# Side-chain swaps in a minibinder against a PKD domain-containing protein

A phenylalanine on a β-strand, its ring accessible to a partner, distinguished the binding site on the target, a PKD domain-containing protein from Microbacteriaceae. All structures were computed, and every effect on binding was a computational judgment of the predicted interface rather than a measurement.

Target sequence: MVVGLPTNFYADAQTSVVSTTLLGTPAEVRFTPVSFIWDHGDGSTITSGTGGATWASLGLPEFSETATSHVFDRAGDYTISLTILYSAEYRIGGGAWQALAGTVPSTSPPLTASAKAAKTVLVADDCGRRRISPGC

Starting minibinder, 82 residues: MTIDEKIELLMKEKDEVVKNYPPLVSLKKSYDYLKKNYRKAKKAGDKKKKLKYIIKLLIIAVVLDVYKDDNGVLSKNKIYIQ

Backbone model:
């Protein structure tokens, strides 16, 4: 991760179906991801409506800001976690899907990553290129 | 054991799960609503409403078990970084 530049976070969360039996009848519960809560470990928490994607998938240059990106202001080690909120639906005996009110959270294992300041060795040109060289 | 006795035992068990589960605020509201209405229907002798709320309580118990067990039924929350 590069201090002062967007780090692009993304996740791959899918709809899941659990089969069960209720009162002797087959039933299914379908879980759909509906909210993504990112804790960056630096005091920042953001919520997104999707899990994001790579810069390439979004048609964006590297270091572009995304709906799931974050800028770290200081070098250090950060513990990042993601909580996904799932909605639930159920059906009995292959009938119509019915909504269950409320959401169920699923929190990722913590991910530790280092943010590092960019070195200024690329400033062989003058400080007129400030966006390329954060040290000016 | 009667169905009503099984449901009371289920509710005792799930009360502890919901109590210790701060991110479940919205699901807790749904669970408390279902418990209240099951007990109302039972006291009123309304068998149709009682069965309706029993089914919903059994479903919400599956949801609570899925979270508690976390054996990959929900997608693993894998974080990717670029």
């Amino acid at each position: 991760m590069v201090v002062g530049l967007p780090t692009n976070f993304y996740a791959d969360a899918q709809t899941s179906v659990v089969s069960t039996t209720l009162l002797g009848t087959p039933a299914e519960v379908r879980f759909t991801p509906v909210s993504f809560i990112w804790d960056h470990g630096d005091g920042s928490t953001i919520t997104s409506g999707t899990g994001g994607a790579t810069w390439a998938s979004l048609g964006l240059p590297e270091f572009s800001e995304t709906a799931t990106s974050h800028v770290f202001d200081r070098a250090g080690d950060y513990t990042i976690s993601l909580t996904i909120l799932y909605s639930a639906e159920y059906r009995i005996g292959g009938g119509a899907w019915q909504a269950l009110a409320g959401t169920v959270p699923s929190t990722s294992p913590p991910l530790t990553a280092s943010a590092k300041a960019a070195k200024t060795v690329l400033v062989a040109d003058d400080c007129g290129r400030r966006r390329i060289s954060p040290g000016c | 054991m009667t169905i009503d006795e099984k449901i009371e035992l289920l509710m005792k068990e799930k009360d502890e799960v919901v109590k210790n589960y701060p991110p479940l605020v919205s699901l807790k509201k749904s669970y408390d609503y279902l418990k209240k209405n099951y007990r109302k229907a039972k006291k009123a002798g309304d068998k149709k409403k009682k069965l309706k709320y029993i089914i919903k309580l059994l479903i919400i118990a599956v949801v609570l078990d899925v979270y508690k067990d976390d054996n990959g039924v929900l997608s693993k929350n894998k974080i990717y970084i670029q």

In the starting model, the binder's second helix hydrogen-bonded to target A101 and T103, and its third helix lay across target L22, V29, F31 and L100. A loop then led to a terminal strand paired with target N8 and Y10. Each mutant was built on and compared with the working design, the best design up to that point.

(1) L74Q/S75R was predicted to bind more loosely than the starting design. Binder L74 had rested against target F31, Y86 and S106, whereas glutamine found no stable partner. The new R75 reached target Y86, but binder V73 lost its hold on target S16 and V18. A polar amide probably suited the aromatic patch poorly, although the swaps were not separated.

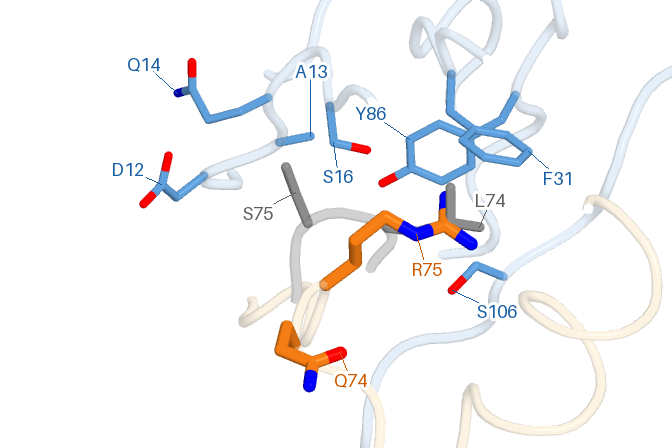
L74Q/S75R near target F31, Y86 and S106, with old side chains in gray, new ones in orange and target residues in blue. Throughout, dashed lines are the polar contacts of just the one model drawn; the text counts only contacts that most of the models share.

(2) The P23Y/L74G mutant was expected to bind far less avidly than the working design. Binder position 23 made no lasting contact as either residue. G74 only grazed target S106, leaving F31 and Y86, and binder V73 again disengaged. Lost nonpolar packing and a more flexible loop were plausible causes, though P23Y may have contributed indirectly.

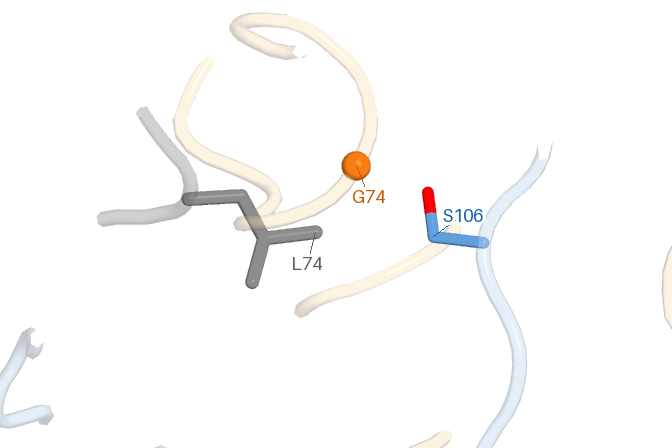
L74G beside target S106, with the old binder superimposed on the new pose.

(3) With S26A/V63Y installed, the design was predicted to be a far inferior binder. Alanine removed the hydrogen bonds from binder S26 to target T103. Binder V63 had sat against target F31 and V104, but the larger tyrosine merely brushed V104. The pose shifted, and contacts with target A101, L22 and L100 were lost elsewhere. Either the missing hydroxyl or the added bulk could have been responsible.

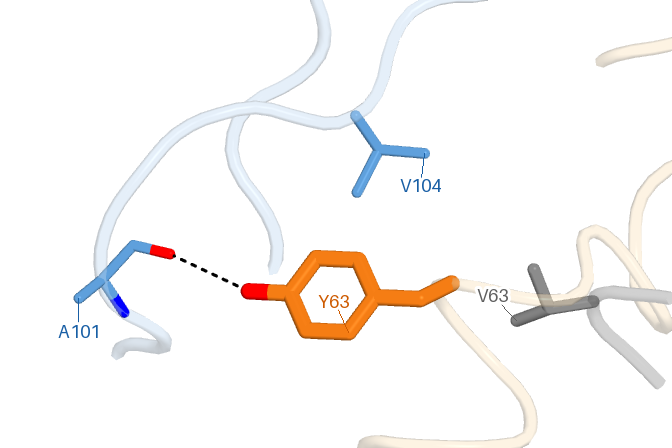
V63Y near target A101 and V104, with the old binder superimposed on the new pose.

(4) For L74R/S75G, computed binding worsened. Neither new residue kept a steady contact, so the leucine's packing against target F31, Y86 and S106 went unreplaced. Binder V73 also released target S16 and V18. The result was consistent with a need for nonpolar packing at binder position 74.

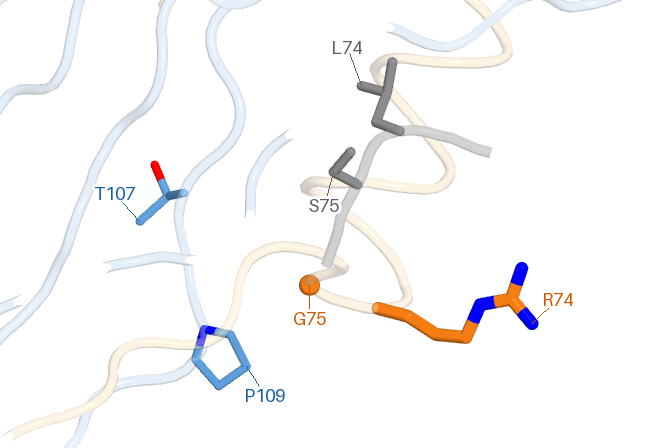
L74R/S75G near target T107 and P109, with the old binder superimposed on the new pose.

(5) Carrying L74M/S75Y, the modelled complex appeared less stable than that of the working design. M74 retained target F31 and Y86 and formed a backbone hydrogen bond to S106, while Y75 leaned on target Y86. Binder L27 gained target V104, but binder V63 lost it, L58 left target L22, and V73 lost its bond to target S16. Keeping a nonpolar residue at 74 was apparently insufficient in this pairing.

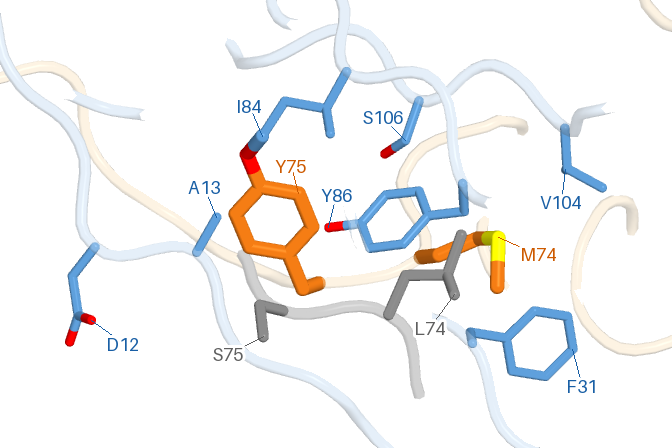
L74M/S75Y among target F31, Y86, V104 and S106.

(6) L27H/I81V was predicted to bind far more loosely. H27 met target P105, where leucine had only skimmed A101 to T103, and V81 kept target F9 and L111 while adding M1. However, binder S26 and S30 lost their bonds to the backbone of target T103 and A101, and binder I59 left target L22. Histidine may have unsettled the neighboring hydrogen bonds, but its effect was not isolated.

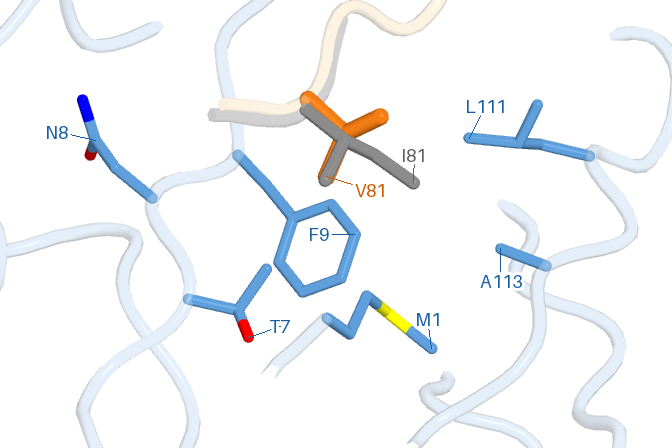
I81V beside target M1, F9 and L111.

(7) The L74I/I79E mutant was expected to bind about as well as the working design. Isoleucine preserved the leucine's partners and added a backbone hydrogen bond to target Y86. E79 kept target W38 and L111, gave up I80, S81 and L82, and hydrogen-bonded to S108. Binder K78 also gained a backbone bond with target D12, so polar contacts may have offset the lost packing. The starting sequence remained the working design.

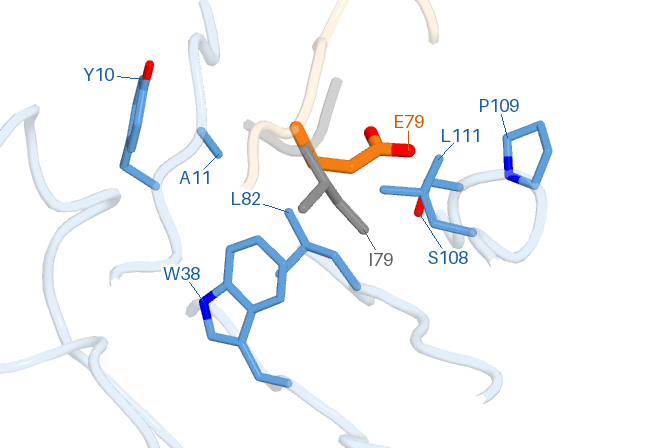
I79E near target W38, L82, S108 and L111.

(8) With I60V/Y80P installed, the design was predicted to be a much poorer binder, and it could not be placed reliably on the target. Binder I60 had touched target L100, while binder Y80 had both packed against target Y10 and paired with its backbone. Proline lacks an amide hydrogen and fits β-strands badly, making disrupted pairing the likely explanation.

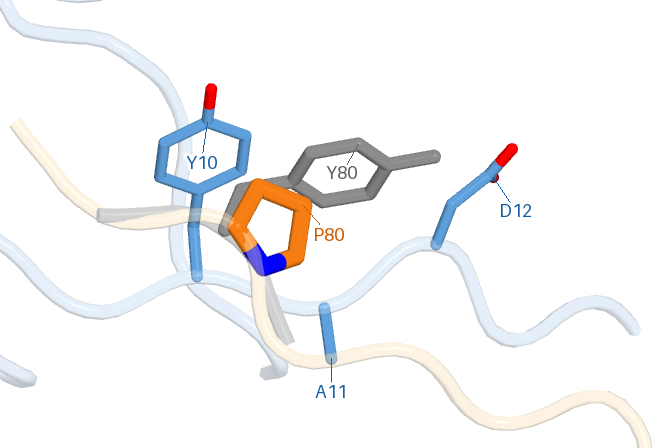
Y80P beside target Y10, A11 and D12.

(9) For V73P, computed binding improved. Valine had made a backbone hydrogen bond to target S16 and rested on V18, whereas proline touched both only lightly. Neighboring binder L74 shifted its packing from target S106 to V104. These contacts did not clearly explain the gain, though proline may have stiffened the loop in a favorable shape. V73P was carried forward into the working design.

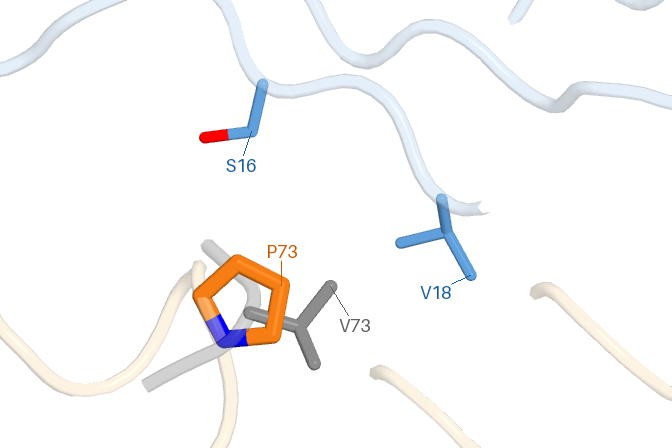
V73P next to target S16 and V18.

(10) Carrying L74Y, the modelled complex appeared far less stable. Tyrosine kept the leucine's contacts with target F31, Y86 and V104 and its backbone bond to S106, yet binder Y21 and Y67 both came away from target P105. This single swap showed that position 74 was sensitive in its own right, perhaps because a larger ring could fit only by displacing other parts of the binder.

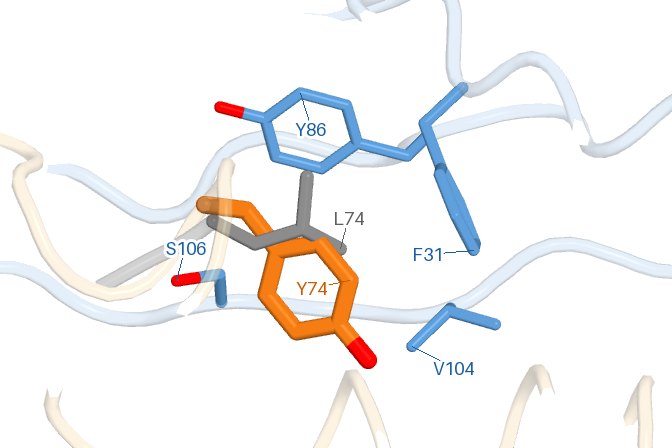
L74Y among target F31, Y86, V104 and S106.

(11) V62I was predicted to bind much like the working design. Binder V62 had contacted target T20 and V29, and isoleucine kept only T20. The V29 contact therefore seemed dispensable at this position, and the swap was not retained.

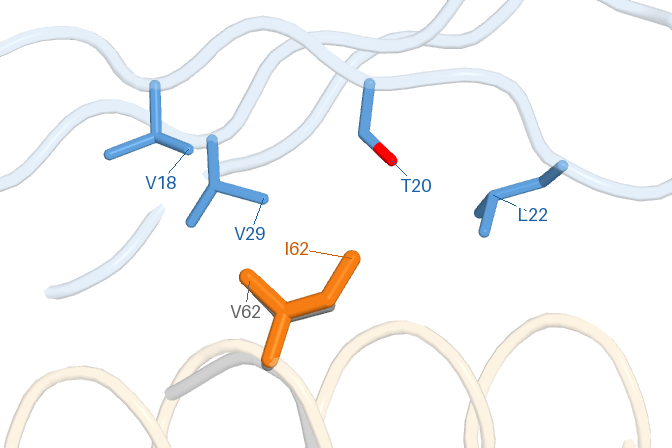
V62I near target V18, T20, L22 and V29.

(12) The N77L/I81V mutant was expected to bind about as avidly as the working design. L77 gave up the asparagine's hydrogen bond to target S106 but extended its packing from I84 to L82 and S108, possibly an even trade. V81 kept target M1, F9 and L111. Its tolerance here pointed toward L27H as the likelier liability in mutant 6. Neither swap was kept.

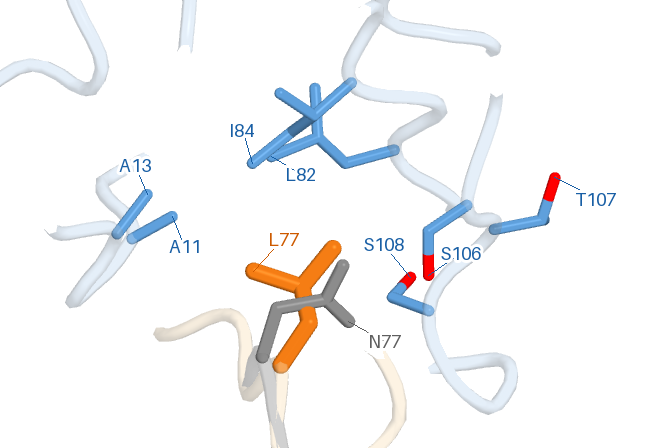
N77L near target L82, I84, S106 and S108.

(13) With L58M/I79E installed, the design was predicted to be an equivalent binder. Methionine covered target L22 and L23 as leucine had. E79 again exchanged some packing for a hydrogen bond to target S108, and binder K78 again paired with target D12. The glutamate's methylene groups probably maintained the contact with target W38 and L111. The working design was unchanged.

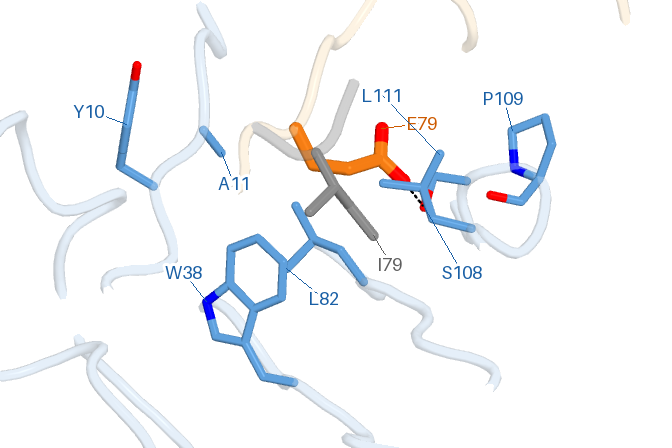
I79E beside target W38, S108, P109 and L111.

(14) For K56T/I60V, computed binding held. Binder K56 had only grazed target Y90, and threonine was similarly peripheral to Y90 and L100. The shorter V60 still reached target L100, which supported Y80P as the main cause of the loss in mutant 8. These swaps were not carried forward.

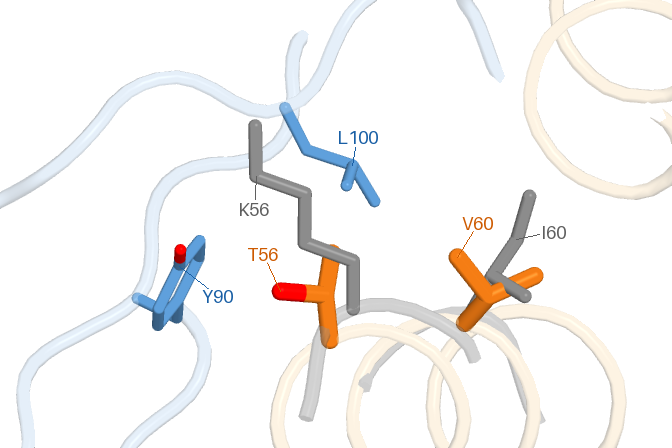
K56T/I60V near target Y90 and L100.

(15) Carrying V62L, the modelled complex appeared about as stable as that of the working design. Leucine retained target T20 and V29 and also reached V18. As with isoleucine, a larger nonpolar side chain seemed to offer little here, and valine stayed.

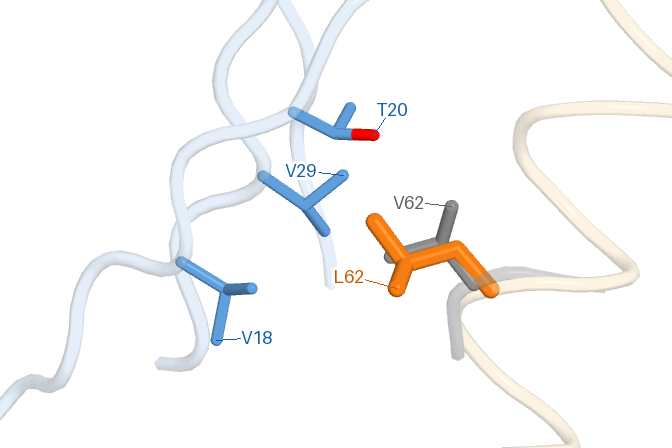
V62L beside target V18, T20 and V29.

(16) Y21N/V62K was predicted to bind far more tightly. N21 gave up the tyrosine's contact with target P105, and K62 kept target T20 but not V29. The gains lay elsewhere, as binder L24 settled on target P105 and binder S26 added a hydrogen bond and packing with target T103. Removing the ring may have let this segment seat better, or lysine may have suited a partly exposed position. Neither swap could be credited alone, and both entered the working design.

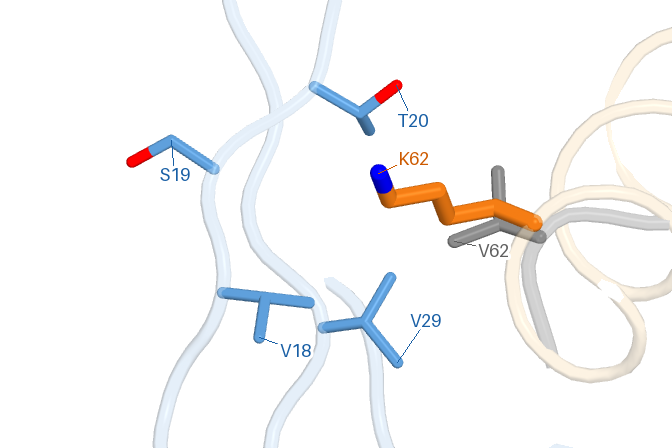
V62K near target V18, S19, T20 and V29.

(17) The I3L/I59V mutant was expected to bind about as well as the new working design. Binder L3 rested on target L23, which isoleucine had only brushed. Binder V59 lost target V29 but held L22, Y90 and L100. The changes were either minor or compensating, and neither was kept.

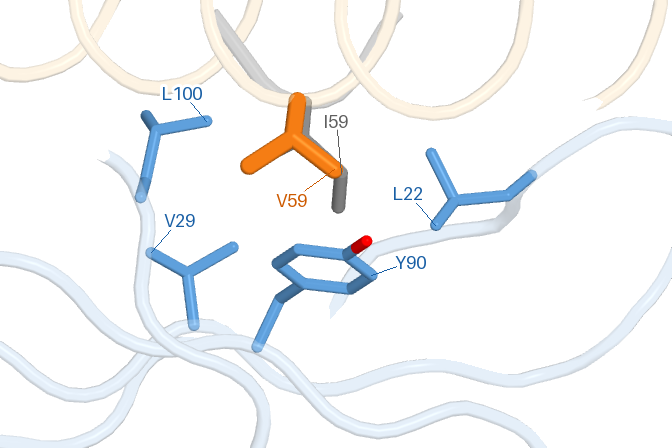
I59V among target L22, V29, Y90 and L100.

The best design overall was mutant 16, which carried Y21N/V62K/V73P and was predicted, with a confidently modelled interface, to bind far better than the start.

Final sequence: MTIDEKIELLMKEKDEVVKNNPPLVSLKKSYDYLKKNYRKAKKAGDKKKKLKYIIKLLIIAKVLDVYKDDNGPLSKNKIYIQ

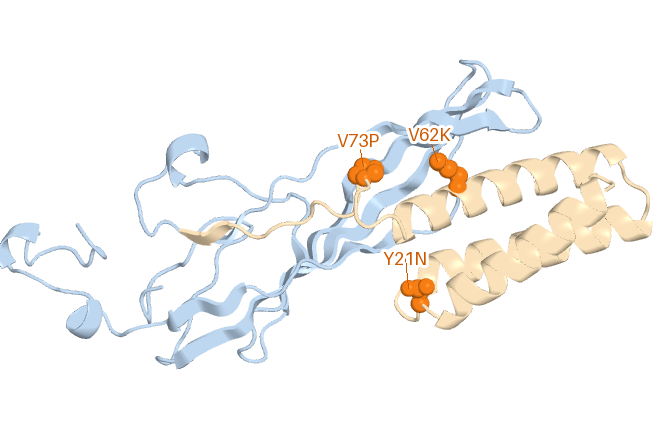
The final complex, with the target in pale blue, the binder in pale orange and the side chains changed by Y21N/V62K/V73P as orange spheres.

Overall, the predictions favored moderately sized aliphatic side chains over the target's nonpolar center. At binder position 74, facing target F31, Y86 and V104, leucine served well and isoleucine was tolerated in a double mutant. Tyrosine was strongly disfavored there, and double mutants containing glycine, glutamine, arginine or methionine all fell behind. In the best model, binder V63 and V66 also covered target F31, Y67 met target V104 and P105, and L58, I59 and I60 covered the patch formed by target L22, L23, V29, Y90 and L100. Conservative swaps at binder positions 58 to 60 made little difference.

On either side, the predictions favored intact hydrogen bonding. Small hydroxyl side chains at binder 26 and 30 held the target loop from A101 to T103, while binder Y80 and Q82 paired with target Y10 and N8. Mutants that disturbed these regions, including those with tyrosine at binder 63, histidine at 27 or proline at 80, fared far worse. There was more latitude at binder 77 (asparagine or leucine), 79 (isoleucine or glutamate) and 81 (isoleucine or valine). The predicted gains came from proline at binder 73 and from asparagine at 21 together with lysine at 62, rather than from added nonpolar bulk.